# A Nanobody Against the Cyanophage Pam3 Baseplate Plug Protein

A site built from strands and loops poses a mixed chemical problem: backbone groups need hydrogen-bond partners, nonpolar side chains favor burial, and charges resist losing their water. The target here, the cyanophage baseplate Pam3 plug gp18 domain-containing protein, presents all three. The structures and binding effects described are computed estimates that only experiment could confirm.

Target sequence: MGISTIPLRAIASQSVNVILAGQPCTIDLRQRGGRQYLSLSLNGTPICQGVLLVNRSAIVRAAYTGFIGDIAVIDTQGDDAPEYTGWGTRWFLAFNDAV

Starting nanobody: EVQLQASGGGFVQPGGSLRLSCAASGSLSSLNEVGWFRQAPGKEREFVSAISLSRFKASYYADSVKGRFTISRDNSKNTVYLQMNSLRAEDTATYYCAPDSALDNLDDDRYWGQGTQVTVSS

Predicted complex (target, then binder):
Amino acid sequence: MGISTIPLRAIASQSVNVILAGQPCTIDLRQRGGRQYLSLSLNGTPICQGVLLVNRSAIVRAAYTGFIGDIAVIDTQGDDAPEYTGWGTRWFLAFNDAV
Amino acid sequence: EVQLQASGGGFVQPGGSLRLSCAASGSLSSLNEVGWFRQAPGKEREFVSAISLSRFKASYYADSVKGRFTISRDNSKNTVYLQMNSLRAEDTATYYCAPDSALDNLDDDRYWGQGTQVTVSS
Repeated sequence: MGISTIPLRAIASQSVNVILAGQPCTIDLRQRGGRQYLSLSLNGTPICQGVLLVNRSAIVRAAYTGFIGDIAVIDTQGDDAPEYTGWGTRWFLAFNDAV
Repeated sequence: EVQLQASGGGFVQPGGSLRLSCAASGSLSSLNEVGWFRQAPGKEREFVSAISLSRFKASYYADSVKGRFTISRDNSKNTVYLQMNSLRAEDTATYYCAPDSALDNLDDDRYWGQGTQVTVSS
């Protein structure tokens, strides 16, 4: 139980299959207009789609989605939205299973 | 340093399938990640897919191959596989597998090995 970092590659778009708190998930990251957008699926069922990523804002707000936990971006060097070249050095995608 | 060797390439028609193998010279458990990259003539090497070999169990795909390619591992054979389905002409390239340490040294061909040729053509 706690917070962990979902490893991301520093590329403009990616799809990540990862198990989060026992939940088989797909995280899709897309670059549009210089900004990063996130979609999350659990067992192939969409949980959220096309969420604009900003610093320190809960993405799923799990109270009524059935998803255990939540995801947020952490900027370790300021208070800015993530840029894809900084994934894994400045910006990190955090998963918190203690919600 | 564990060395990786890609194999299993070949000629295939569009819509076909092929499975690439990435065999390790040492234990895969000594690596954090194994990745697949490809390079077509006259183009830069591009990321295809990666699998975390740590306890996190993540797999990663470039957008261009999502839904068509699947990366997996078989610890008993000390090998990582890339299953490529629904192949297209634009998938034609030399495919390389590389450990996480090679990502810090992109210009060093010794980390990338010889690769395996995949040709998709009618």

Residues are numbered sequentially along each chain, not by an antibody scheme. Mutations are always in the nanobody, and each round is compared with the incumbent, the best design so far. The starting design has no reliably modelled binding mode.

## Round 1: A58E

Ala58 in CDR2, with no assignable contacts, becomes glutamate. Predicted binding is reduced. The complex remains undefined, so contacts cannot explain the decline.

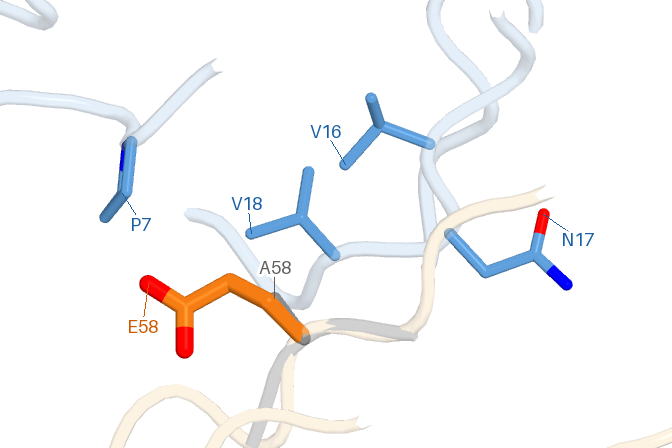
A58E near target Pro7, Val16, Asn17 and Val18, with the old side chain gray, the new one orange and target residues blue. Dashes in these pictures mark polar contacts in a single prediction; the text goes by what most predictions agree on, which may be fewer bonds.

## Round 2: E33D+A50Y+K57Y

Glu33 in CDR1 is shortened, while Ala50 and Lys57 in CDR2 become tyrosines; none has a known partner. The variant underperforms in silico. Its placement is still uncertain, and no single mutation can be blamed.

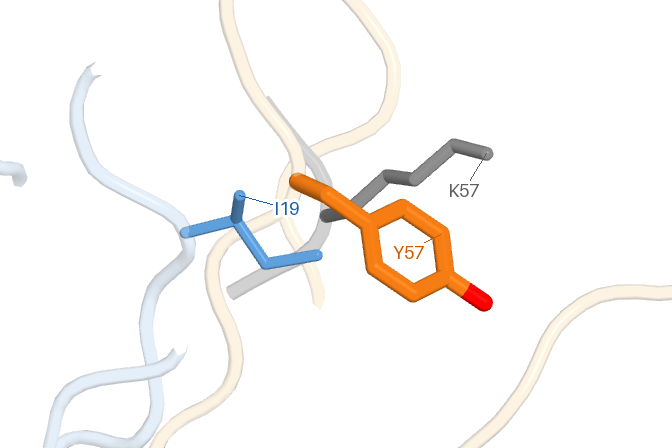
K57Y beside target Ile19.

## Round 3: L53N+N105Y+D107Y

Asparagine replaces Leu53 in CDR2, and tyrosines replace Asn105 and Asp107 in CDR3, all without established contacts. Predicted binding is essentially unchanged. No clear interface emerges, and the starting design stays the incumbent.

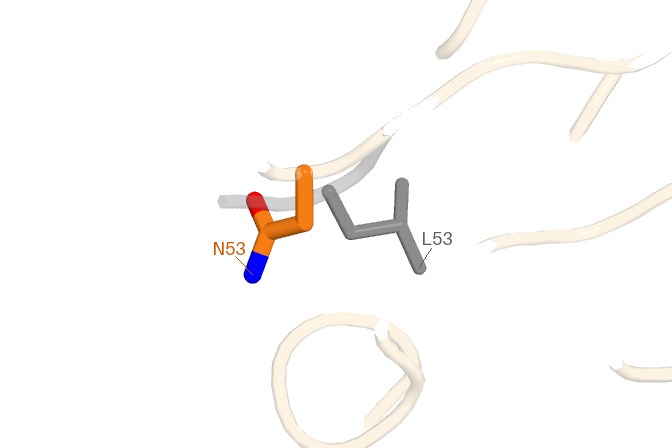
L53N, with no target residue close enough to draw.

## Round 4: L103E

Leu103 in CDR3, also without a defined partner, becomes glutamate. This is predicted to strengthen binding, and the variant becomes the incumbent. A credible complex appears, with Glu103 forming a salt bridge to target Arg9. Pairing with this loop arginine probably helps fix the nanobody's orientation.

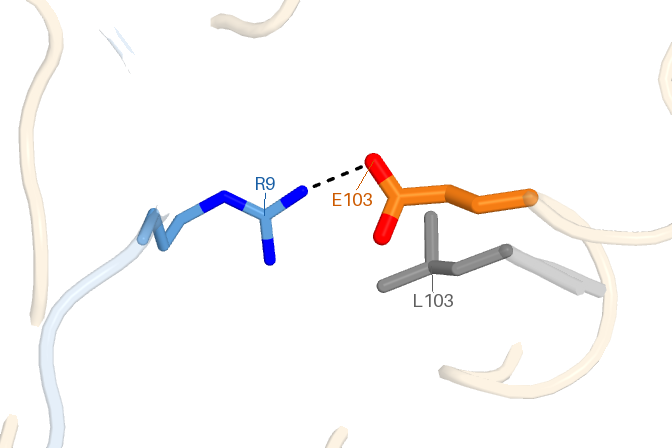
L103E with target Arg9.

## Round 5: F56L+A58T+S59N

Three CDR2 residues change. Phe56 lies against target Ser4, Thr5 and Pro7, Ala58 meets target Val18, and Ser59 shares a backbone hydrogen bond with target Asn17. Predicted binding is greatly reduced, and the defined complex is lost. Threonine's hydroxyl may suit the valine poorly, though any of the three could be responsible.

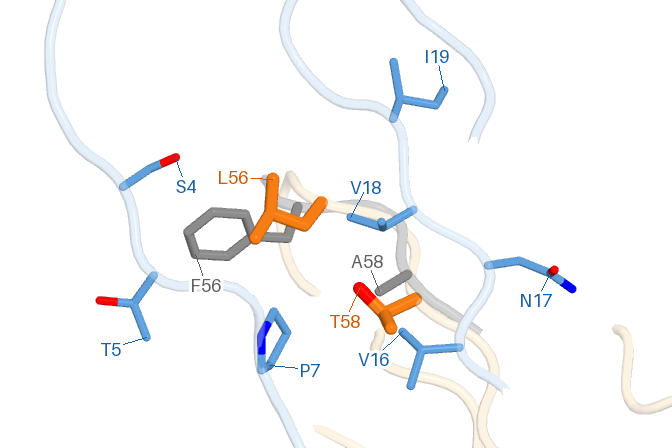
F56L+A58T near target Ser4, Thr5, Pro7 and Val18.

## Round 6: E33D+F56M+A58I

Glu33, salt-bridged to target Arg9, is shortened, and Phe56 and Ala58, with the contacts just described, become methionine and isoleucine. The combination outperforms in silico and is carried forward. Asp33 only grazes target Arg9, as Met56 does target Pro7, but Ile58 rests against both Pro7 and Val18. Better filling of this nonpolar patch is a plausible, though unisolated, cause.

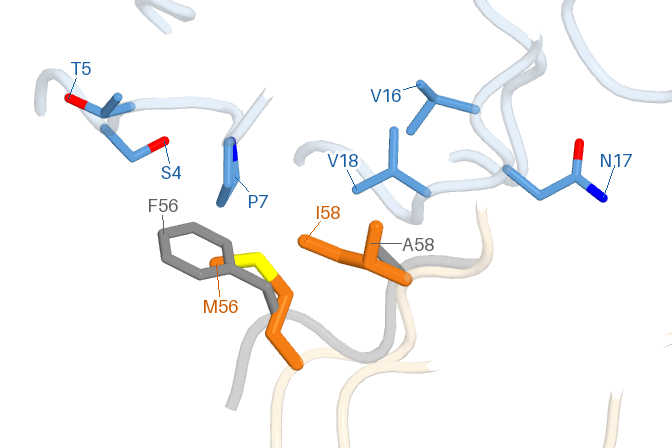
F56M+A58I near target Ser4, Pro7 and Val18.

## Round 7: D33L+I58N+S59Y

The mutations replace Asp33 at the edge of target Arg9, Ile58 on target Pro7 and Val18, and Ser59, backbone-bonded to target Asn17. They are predicted to impair binding severely, leaving no dependable model. Removing an acid near arginine and placing an amide on a nonpolar patch could both be costly.

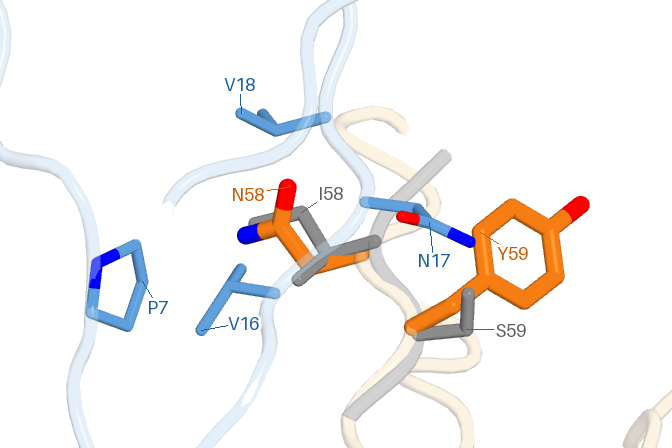
I58N+S59Y near target Pro7, Val16, Asn17 and Val18.

## Round 8: K57A

Lys57 in CDR2, which brushes target Asn17, Val18 and Ile19, is trimmed to alanine. Predicted binding is sharply reduced, and the nanobody can no longer be placed reliably. Such light contacts hardly explain a loss this large.

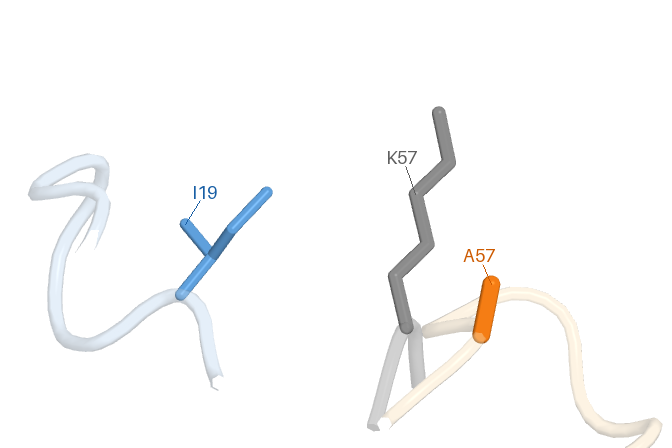
K57A beside target Ile19.

## Round 9: K57G

The same lightly engaged lysine now loses its side chain entirely. This is predicted to weaken binding greatly, again without a settled complex. Since alanine fares similarly, glycine's flexibility is unlikely to be the whole cause; lysine's long chain or its charge seems to matter.

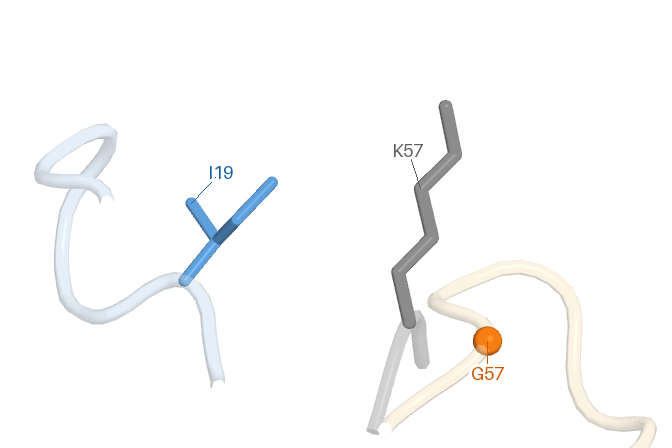
K57G beside target Ile19.

## Round 10: A50Q+K57F+E103D

Ala50, just touching target Arg9, changes along with Lys57, beside target Ile19, and the salt-bridging Glu103. The variant underperforms badly in silico. The nanobody shifts: Gln50 hydrogen-bonds to target Arg9, Phe57 skims target Asn17, and Asp103 holds no lasting contact. Aspartate keeps the charge but may lack the reach.

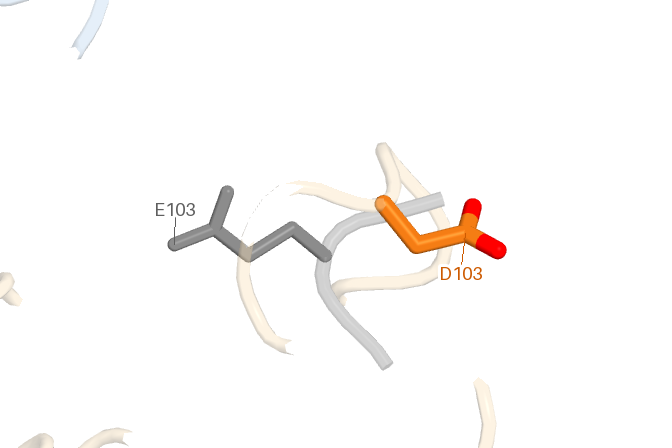
E103D, with no target residue close enough to draw.

## Round 11: I58W+D100S+E103D

Tryptophan replaces Ile58 on target Pro7 and Val18, while Asp100 and Glu103, CDR3 residues salt-bridged to target Arg9, become serine and aspartate. Predicted binding is much reduced, with no trustworthy arrangement. The indole may crowd the patch just as one acid is removed and another shortened.

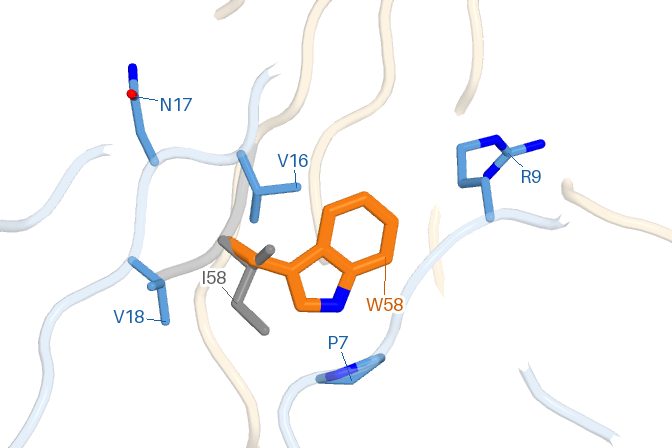
I58W near target Pro7, Arg9, Val16, Asn17 and Val18.

## Round 12: L53N+S101L+N105H

Leu53 in CDR2 and Ser101 and Asn105 in CDR3 have no persistent target contacts before mutation. Predicted binding is greatly improved, giving a new incumbent. Leu101 lightly meets target Arg9 and Gly88, while Asn53 and His105 remain unengaged.

Elsewhere, Met56 gains contact with target Ser4 and a backbone hydrogen bond to target Ile19, and Lys57 settles against that isoleucine. The benefit may therefore be indirect, through better seating of CDR2, and cannot be assigned to one mutation.

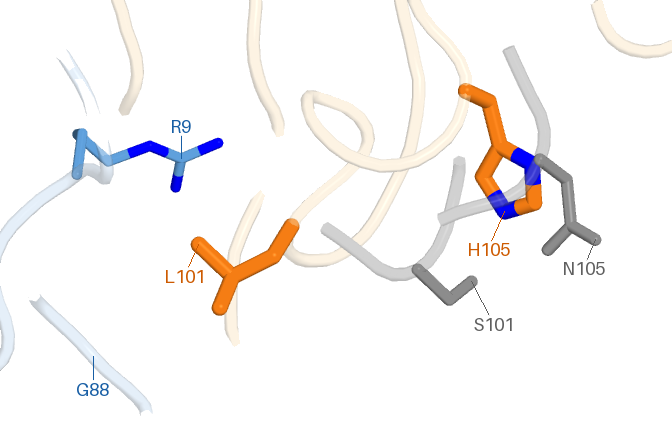
S101L+N105H with target Arg9 and Gly88.

## Round 13: M56Y+L101D+R110D

Met56 contacts target Ser4 and Val18 and is backbone-bonded to target Ile19; Leu101 skirts target Arg9 and Gly88; Arg110 in CDR3 has no stable partner. Replacing them is predicted to weaken binding drastically, and the interface becomes indeterminate. Tyrosine may fit poorly where flexible methionine now lies, or the added acids may disturb CDR3.

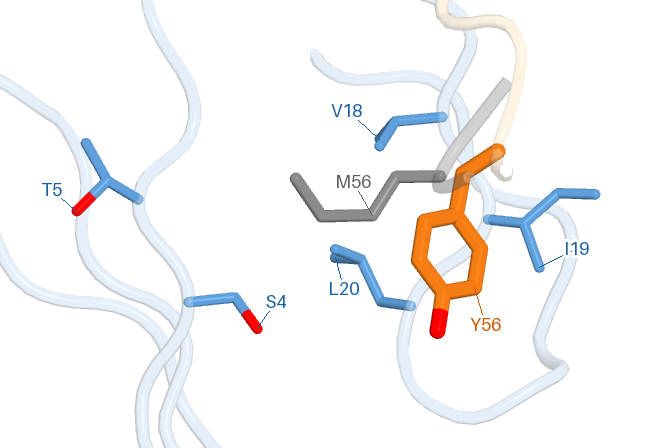
M56Y near target Ser4, Thr5, Val18, Ile19 and Leu20.

## Round 14: K57R+S59Y+D100R

This round alters Lys57 on target Ile19, Ser59 opposite target Asn17, and Asp100, whose backbone now hydrogen-bonds to target Arg9. The variant falls far behind in silico, with no convincing complex. Arg100 would bring positive charge toward the target's arginine, so repulsion is one candidate explanation.

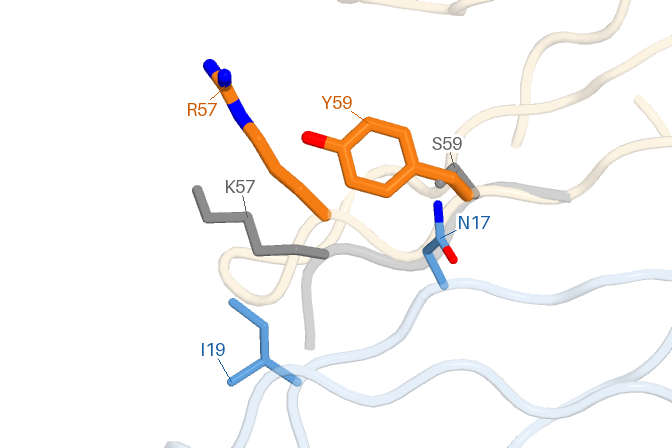
K57R+S59Y beside target Asn17 and Ile19.

## Round 15: S59D+L101Q+A102R

Ser59, backbone-paired with target Asn17, changes together with Leu101 and Ala102, CDR3 residues at the fringe of target Arg9. Predicted binding is substantially reduced.

Asp59 keeps the backbone bond and adds a hydrogen bond and close contact with target Asn17. Arg102 reaches target Pro7, and Asp100 regains its bridge to target Arg9. However, Gln101 disengages, Asp33 loses a salt bridge to Arg9, Met56 leaves target Ser4, and framework Tyr60 leaves target Leu8. The new contacts apparently cannot repay these losses.

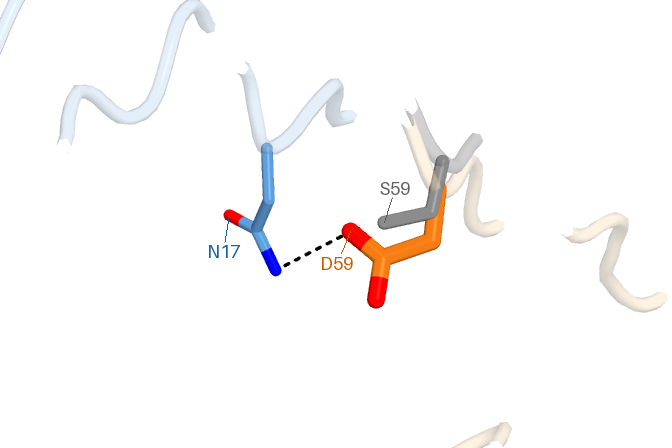
S59D with target Asn17.

## Round 16: D33N+A50V+S59N

Asp33 now forms a salt bridge with target Arg9, Ala50 sits against that arginine, and Ser59 pairs with target Asn17. Their replacement is predicted to impair binding heavily, and no firm placement survives. Asn33 cannot supply the charge, and Val50 may crowd the arginine, although Asn59 could also contribute.

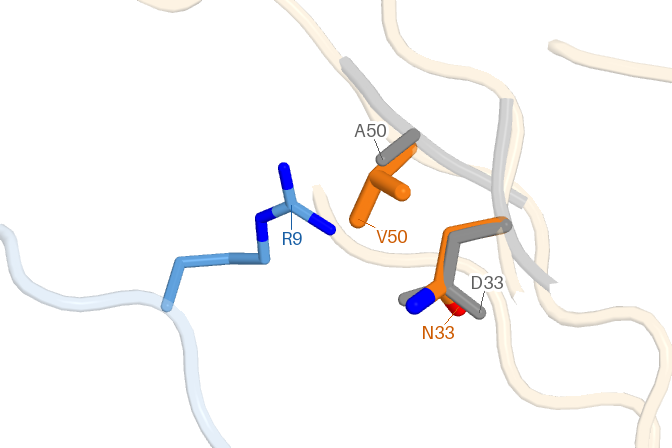
D33N+A50V around target Arg9.

## Round 17: I58V

Ile58, resting on target Val18, is shortened by one carbon. Predicted binding is greatly reduced. Val58 still contacts target Val18 and also Pro7, but Met56 loses target Ser4 and Asp100 loses its backbone bond to target Arg9. Isoleucine's extra bulk may set a spacing on which other contacts depend.

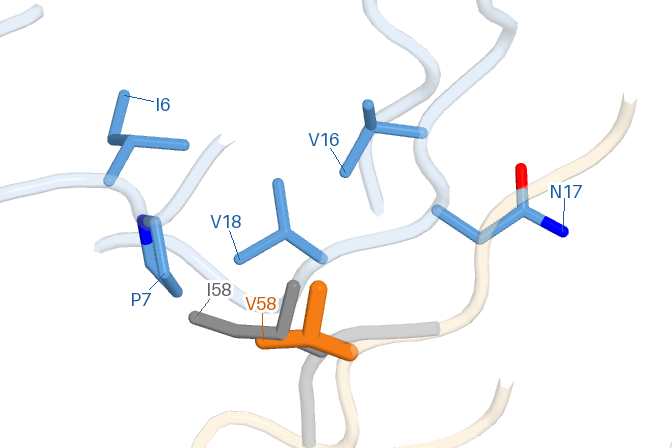
I58V near target Ile6, Pro7, Val16, Asn17 and Val18.

## Round 18: M56R+L101D+E103L

The mutations remove Met56 from target Ser4 and Val18, Leu101 from beside target Arg9 and Gly88, and Glu103 from its salt bridge with Arg9. The variant underperforms by a wide margin in silico and has no well-defined binding mode. Undoing the mutation of round 4 probably contributes, as may placing a charge against valine.

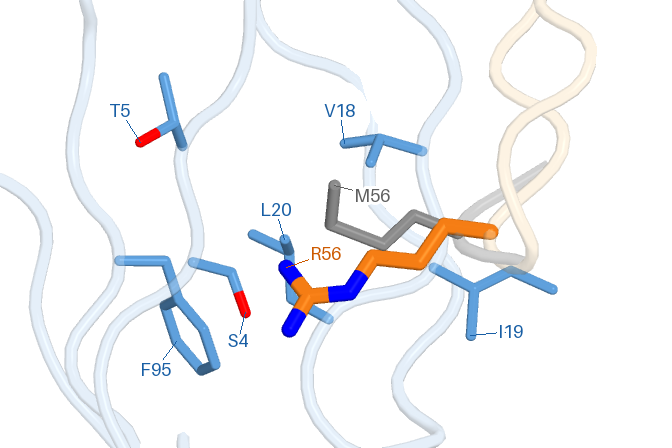
M56R near target Ser4, Val18, Ile19 and Phe95.

## What the target asks of a binder

The best design is the round 12 incumbent, carrying E33D+L53N+F56M+A58I+S101L+L103E+N105H. Its interface is modelled with confidence, and its predicted binding is far better than that of the start.

Final nanobody: EVQLQASGGGFVQPGGSLRLSCAASGSLSSLNDVGWFRQAPGKEREFVSAISNSRMKISYYADSVKGRFTISRDNSKNTVYLQMNSLRAEDTATYYCAPDLAEDHLDDDRYWGQGTQVTVSS

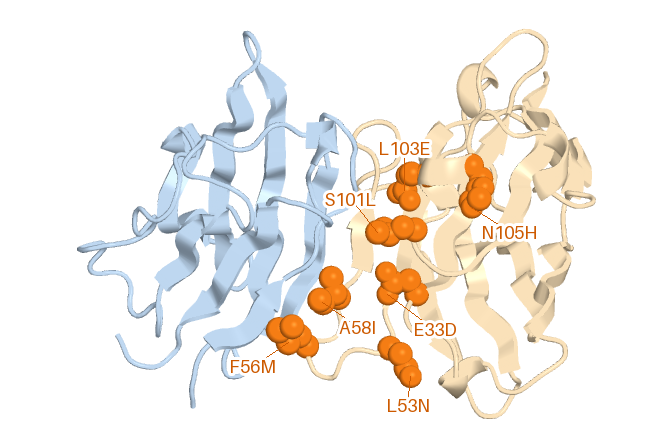
The final complex, with the target pale blue, the nanobody pale orange and side chains that differ from the start as orange spheres.

The predictions favor surrounding target Arg9 with acids: glutamate at binder position 103, supported by a single mutation, and aspartate at 33. Binder Asp100 adds a backbone hydrogen bond, while Phe47, the small Ala50 and Tyr60 lie against the arginine.

They also favor backbone pairing along the target strand, joining binder Met56, Ser59 and Tyr61 to target Ile19, Asn17 and Ser15, respectively. Alongside, the preferred side chains are flexible methionine at 56, lysine at 57 against target Ile19, and isoleucine at 58 against target Val18. Every variant replacing Ser59 fares much worse, though each carries other mutations.

Framework contacts, never varied here, complete the modelled interface. Binder Tyr60 hydrogen-bonds to the backbone of target Pro7, Asp63 pairs with target Arg30, and Lys66 pairs with target Asp28 despite lying near Arg30's like charge.

The clearest changes to avoid are truncating binder Lys57 and shrinking Ile58. Combined mutations also argue, less directly, against polar or very bulky residues at 58 and against removing or shortening the acids that bridge to target Arg9.